# Reshaping a minibinder against a DUF3958 family protein

The target is a DUF3958 family protein from Carnobacterium: MDDKQREYENKIDQLQTQLKFVTEDRYNAEASIHQFERNEEEAHSIFHGIQHLFHEIQGTFQEGEMTVFITDAHQEIEYKQQGFNYENEEKLELLHKEKRELLDSEDELYYKIRSLNQQGVTK

The starting binder has 94 residues: RRDDDDDEDRRRRRRRRDDDDDDDDRRRRRLKALLREEIKELREFNKKIKEANRKYREGDGDDGDEKRELLEREIEFFRFEIEALKRLIDALFA

Modelled complex:
Amino acid sequence: MDDKQREYENKIDQLQTQLKFVTEDRYNAEASIHQFERNEEEAHSIFHGIQHLFHEIQGTFQEGEMTVFITDAHQEIEYKQQGFNYENEEKLELLHKEKRELLDSEDELYYKIRSLNQQGVTK
Amino acid sequence: RRDDDDDEDRRRRRRRRDDDDDDDDRRRRRLKALLREEIKELREFNKKIKEANRKYREGDGDDGDEKRELLEREIEFFRFEIEALKRLIDALFA
Repeated sequence: MDDKQREYENKIDQLQTQLKFVTEDRYNAEASIHQFERNEEEAHSIFHGIQHLFHEIQGTFQEGEMTVFITDAHQEIEYKQQGFNYENEEKLELLHKEKRELLDSEDELYYKIRSLNQQGVTK
Repeated sequence: RRDDDDDEDRRRRRRRRDDDDDDDDRRRRRLKALLREEIKELREFNKKIKEANRKYREGDGDDGDEKRELLEREIEFFRFEIEALKRLIDALFA
């Protein structure tokens, strides 16, 4: 009986330690998502400035080889922006998946601890 | 035992990631500053080309060839600065 009670208490302590680590990991995942979103907002601001720049430049050059060069350069930059946005969407999806998995782990550990506490205090 | 080793490995990997992120953050801030400066420079060059075009069209006969040559050189330099902008975008966002 004393050995069985000590075994339950040791297991609960182990699970509580694991829950602490998973909760810390989840907070870190949330911080990573927040930082990623701030970086994405800044990148959009930069590309918006570049779009305004090219609108001004296109007003300066109306025909000829320079107009073709500027149009080609602008299209190339838009293509780079699309690739950046695609990669960011993929990375953000992975970060959200990690957060969801950590939340699920927290719920599982909480349920296990609660179940063991009920067994230790059985009527 | 495996669970304890996995947790320690995850902590080590995350700490290494944070150190690498600090170096990358410094590099990214530097590149962002260069990119913003290049945008500003291109905006100023565009204003100079607009003014040079206006002066050329309002046109003095004696200075026409010299004004055309200067405008053509400024346009050539403008091309090189646009290529520099593309390289900065690649360096920051690639």

The site is mostly helical. The binder's first helix lies along target I46, I50, L53 and I57, with salt bridges to target D25, E42 and E56. Its second helix covers target loop residue F61, along with M66, F69, I77 and F84, and pairs with target E76 and K80.

All structures and effects on binding here are computed, not measured. Substitutions are always in the binder, and each mutant is compared with the reference, the best design so far.

## D7P/D18Y/D25F

Is D7P/D18Y/D25F predicted to outperform the starting design? No, they perform alike. None of these first-helix aspartates holds the target steadily. Y18 now meets target N28 and F25 meets target Q35, while P7 makes no lasting contact. Added contact alone is evidently not enough.

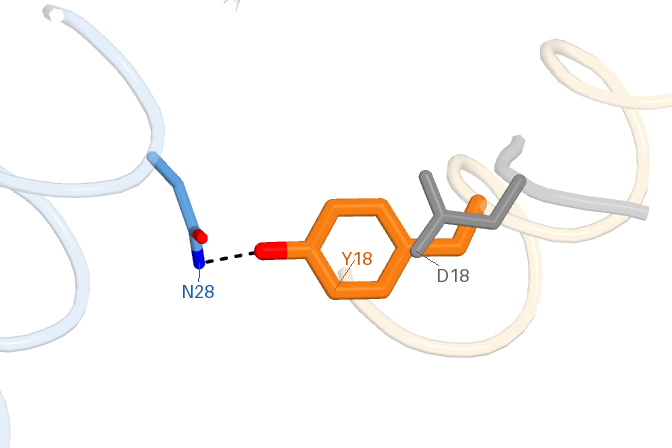
D18Y beside target N28, with the old side chain gray, the new one orange and target residues blue. Each close-up shows one of several predicted models, with close polar atoms joined by dashes; only those that persist from model to model count as bonds in the text.

## L42F/E83Y

Would L42F/E83Y be a predicted improvement? No, a large step backward. In the first helix, L42 rests on target L53, and F42 also reaches I57. In the second, Y83 leans on target F69, which E83 only grazes. Binder I89 and D90 lose their packing against target K80, so the rings may disturb the fit.

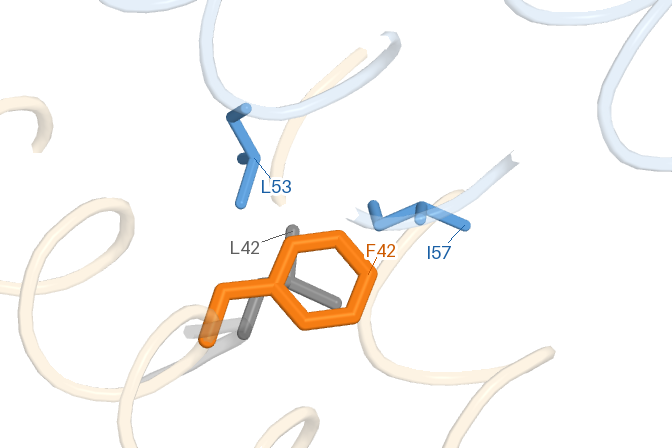
L42F with target L53 and I57.

## F78K/L85Q

Is F78K/L85Q tolerated in the model? No, much predicted affinity is lost, and the binder cannot be placed reliably. In the reference, F78 nestles against target I57, F61 and M66, while L85 skims target L53, F54 and I77. Polar side chains probably suit these greasy surroundings poorly.

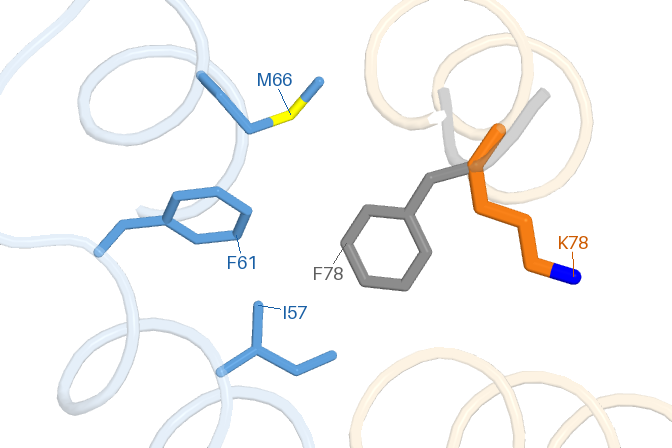
F78K with target I57, F61 and M66.

## R36M/I89K/F93Y

Does R36M/I89K/F93Y weaken or strengthen the predicted association? It weakens it greatly, leaving no trustworthy pose. The reference's R36 pairs with target E42, I89 sits among target F47, I50, I77 and K80, and F93 covers target A43, I46, F47 and F84. Burying lysine near target K80 is a plausible culprit, though it is not isolated.

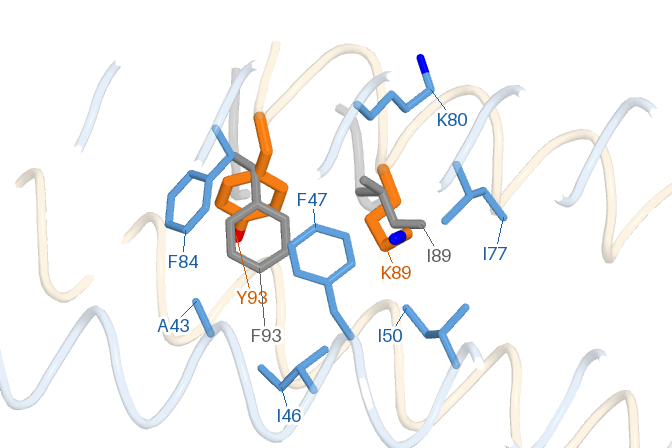
I89K/F93Y overlaid on the earlier pose, with target F47, I50, K80 and F84.

## L42W/L85M/I89L

Should L42W/L85M/I89L outperform the reference? No, it is predicted to underperform badly, and its placement is uncertain. All the side chains stay hydrophobic, but the shapes offered to target L53, I50 and I77 change. Tryptophan may be too bulky at binder position 42, as phenylalanine may have been.

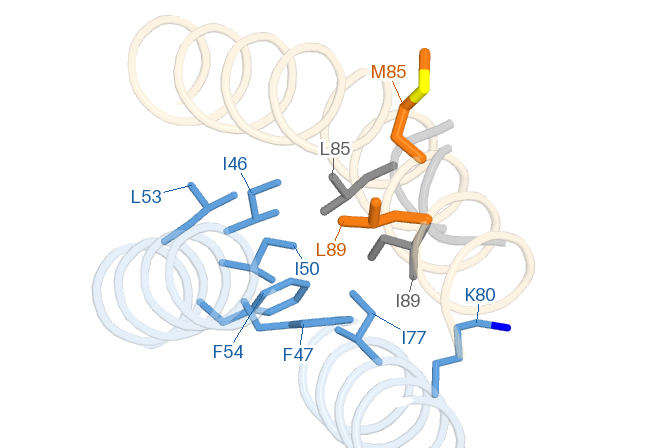
I89L/L85M overlaid on the earlier pose, with target F47, I50, L53 and I77.

## D3N/K50L/K86Y

Does the model rate D3N/K50L/K86Y an improvement? No, it falls far behind. Binder loop position 3 stays uninvolved, and L50 touches target T60 as K50 does. Y86 meets target E76 and K80 but gives up the lysine's salt bridge to E76 and its contact with A73 and I77, a likely cost. Binder R36 also loses its bridge to target E42.

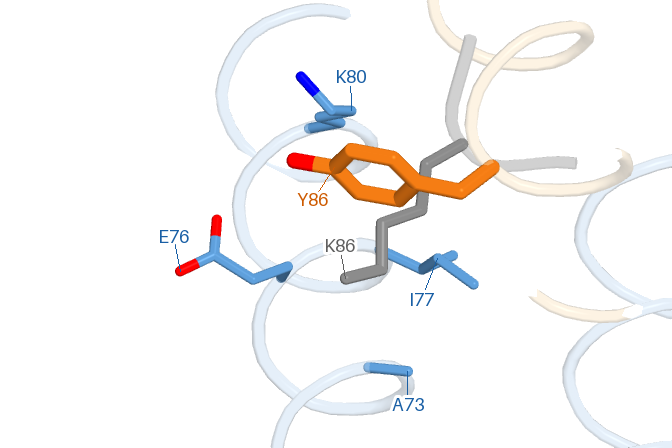
K86Y with target A73, E76, I77 and K80.

## D21Y/R28Q/K32F

Is D21Y/R28Q/K32F tolerated without loss of predicted affinity? Yes, and it even improves. K32 pairs with target E42, whereas F32 spreads across target N39, E42, A43 and I46. From previously idle positions, Y21 hydrogen-bonds to target S32 and Q28 brushes target N39. The ring at 32 plausibly covers exposed nonpolar surface, but credit belongs to the set. This mutant becomes the reference.

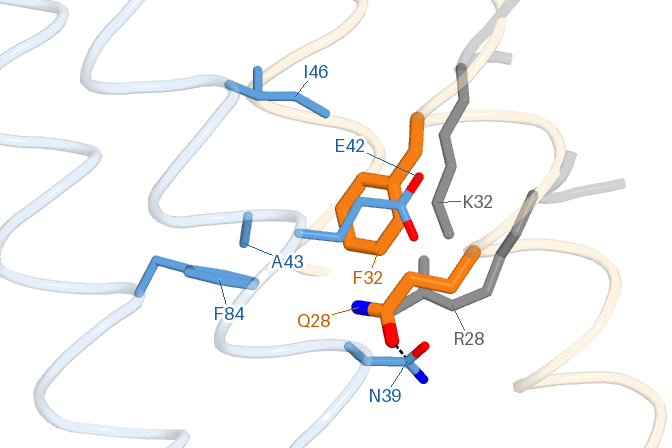
K32F/R28Q with target N39, E42, A43 and I46.

## R36E/R43Q

Does R36E/R43Q loosen or tighten modelled binding? It does neither. The first helix loses its arginine bridges to target E42 and E56. E36 still touches target I46, despite the like charge of E42 nearby, and Q43 settles on target L53. These bridges seem dispensable, perhaps because water competes for them.

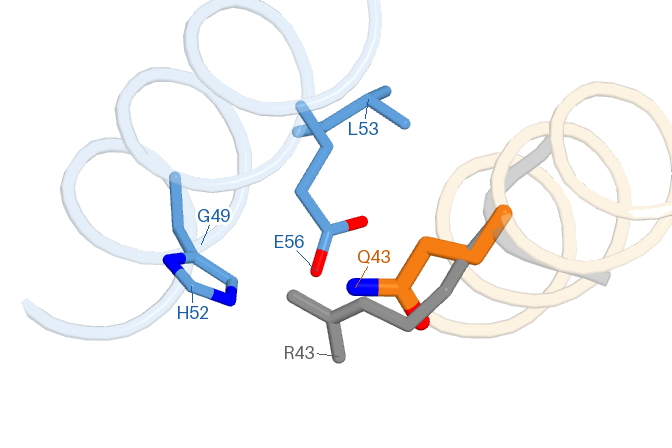
R43Q with target H52, L53 and E56.

## I49V/F78L

Is I49V/F78L expected to bind better than the reference? No, about equally. V49 keeps the isoleucine's contact with target F61. L78 holds target I57 and F61, as this reference's F78 does, and also touches M66. Somewhat smaller hydrophobic side chains appear sufficient here.

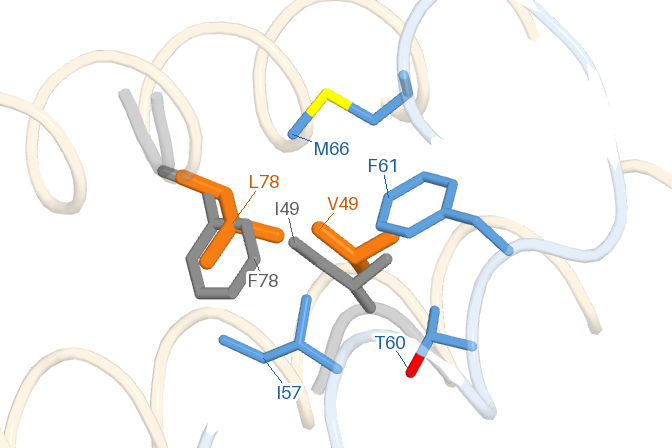
F78L/I49V with target I57, F61 and M66.

## Y21W/D25T

Would Y21W/D25T be a step forward in the prediction? No, it is roughly equal. W21 trades the tyrosine's hydrogen bond to target S32 for contact with target F36, L94 and L95. T25 rests on target Q35, without the aspartate's hydrogen bonds to Q35 and N39. The gains and losses may cancel.

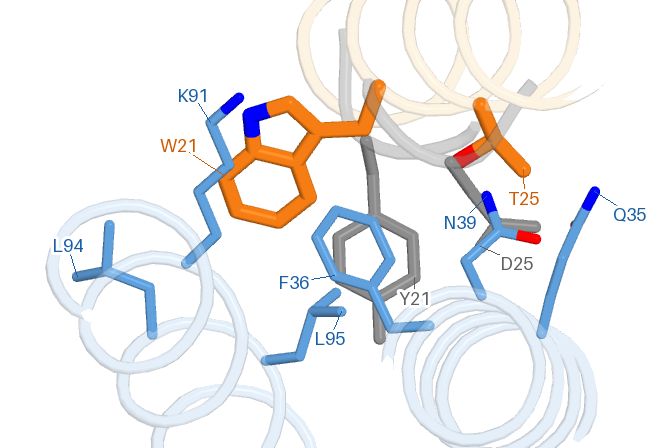
Y21W/D25T near target Q35, F36, L94 and L95, with the old binder overlaid on the new pose.

## K86E/L92R/F93H

Does modelled affinity survive K86E/L92R/F93H? No, it drops. In the second helix, E86 keeps target A73 but loses I77 and the bridge to E76. R92 keeps target F84, leaves F47 and approaches the like-charged target K91. H93 only skims target K80, G83 and F84, which F93 covers. Mismatched charge and thinner packing could both contribute.

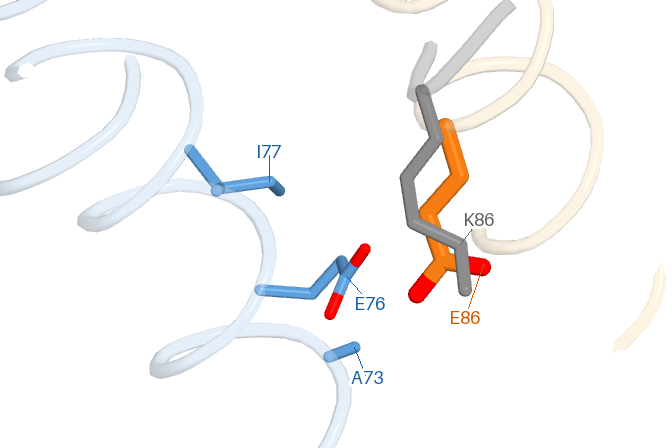
K86E with target A73, E76 and I77.

## R43A/I75D

Does R43A/I75D weaken or strengthen the computed association? Neither. A43 drops the bridge to target E56, although binder K50 now supplies one. D75 keeps the isoleucine's contact with target M66 but loses F61. Position 75 may accept a charge because it lies at the edge of this patch.

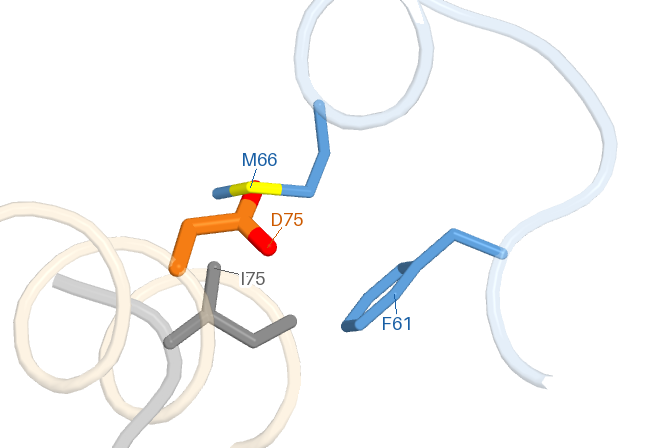
I75D with target F61 and M66.

## Y21W/I75K/F93L

Is Y21W/I75K/F93L predicted to beat the reference? No, they are on a par. W21 exchanges the hydrogen bond to target S32 for contact with target Q35. K75, like D75, keeps only target M66. L93 loses target G83 but retains K80 and F84, suggesting that no ring is needed there.

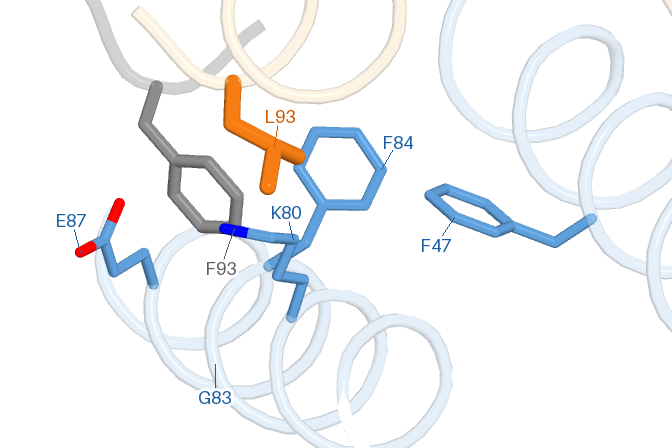
F93L with target K80, G83 and F84.

## D25F/R79E/I82L

Is D25F/R79E/I82L a predicted advance? No, it comes out level. F25 replaces hydrogen bonds to target Q35 and N39 with packing there and on F36. E79 loses the bridge to target E65 but stays on M66 and F69. L82 extends from target F69 to F54 and A73, while binder L85 and I89 shed contacts, perhaps offsetting the gain.

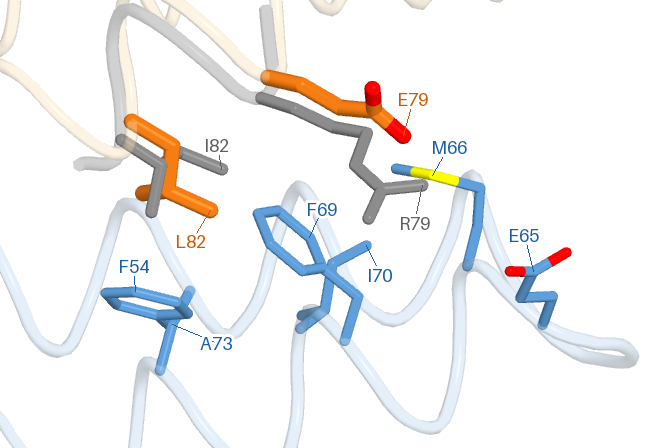
I82L/R79E with target F54, E65, M66, F69 and A73.

## F32E/F78A

Is F32E/F78A tolerated? No, predicted affinity falls sharply. E32 keeps target I46, loses the ring's wider coverage and puts negative charge beside target E42. A78 no longer reaches target I57 or F61. Either loss could account for the result.

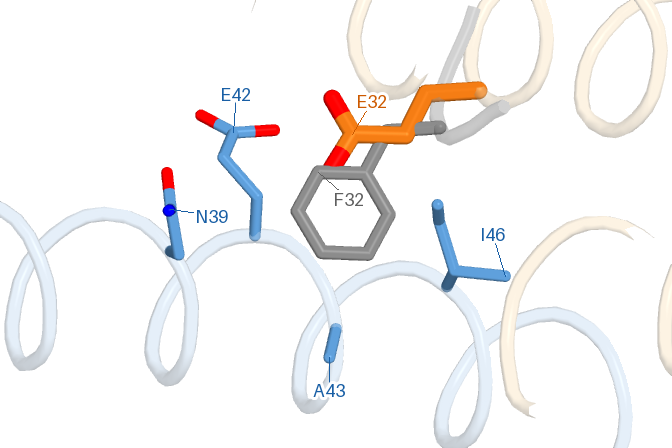
F32E with target N39, E42, A43 and I46.

## D18Y/F93T

Does D18Y/F93T weaken or strengthen predicted binding? It strengthens it. Where D18 has no steady partner, Y18 lies against target D25, N28, A29 and E98, hydrogen-bonding to E98 and the backbone of D25. T93 retains the phenylalanine's contacts with target K80 and F84, and binder R14 gains a bridge to target E98.

D18Y brings no net gain in the first mutant, where it meets only target N28, so any benefit probably depends on its neighbours. Neither substitution is tested alone. The pair joins the reference.

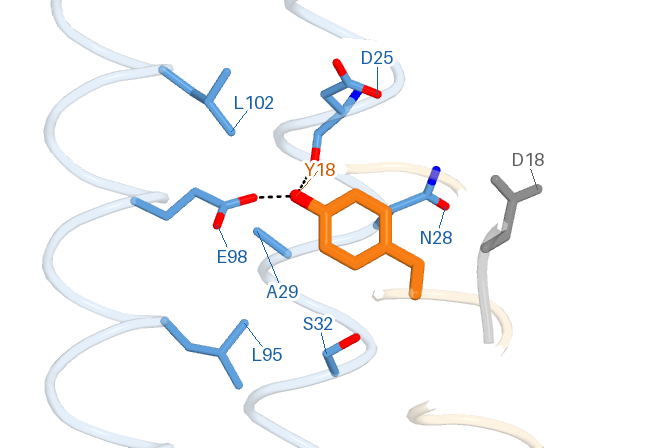
D18Y near target D25, N28, A29 and E98, with the old binder overlaid on the new pose.

## Y21M/R79A/L85M

Should Y21M/R79A/L85M outperform this reference? No, it is predicted to underperform. Y21 now lies on target F36 and L95, and M21 keeps only L95. A79 keeps target F69 but loses M66, and M85 shifts from target F54 and I77 to I50. Thinner packing at several places is a reasonable explanation.

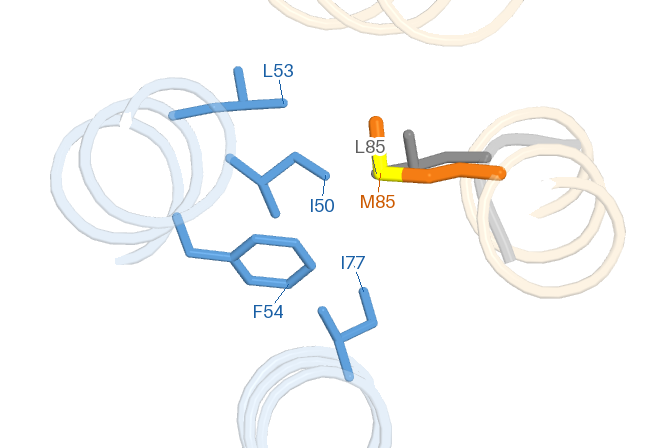
L85M with target I50, F54 and I77.

## What this target asks of a binder

The best design carries D18Y/D21Y/R28Q/K32F/F93T and is predicted to bind better than the start, with a confidently modelled interface: RRDDDDDEDRRRRRRRRYDDYDDDDRRQRRLFALLREEIKELREFNKKIKEANRKYREGDGDDGDEKRELLEREIEFFRFEIEALKRLIDALTA

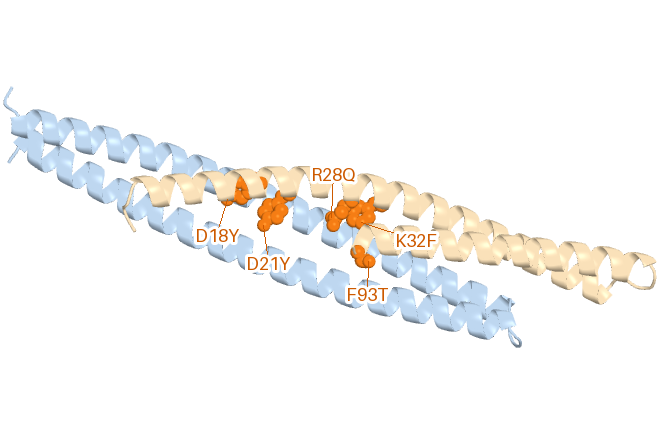
The final complex, with the target pale blue, the binder pale orange and side chains that differ from the start as orange spheres.

Because substitutions come in groups, lessons about single positions are inferences. The predictions favor a well-fitted hydrophobic core: binder L42 on target L53, phenylalanine or leucine at 78 on target I57 and F61, L85 on target F54 and I77, and I89 on target F47 and I50. They also favor aromatics along the first helix: F32 over target A43 and I46, Y18 between target D25 and E98, and tyrosine or tryptophan at 21 toward target F36.

Among the binder's salt bridges, K86 to target E76 looks most worth keeping. Binder positions 36, 43 and 75 are permissive, and 93 accepts leucine or threonine. The predictions argue against rings at 42, a charged or tiny residue at 78, reshaping 85 or 89, and an acid at 32 or 86, each of which faces a target glutamate.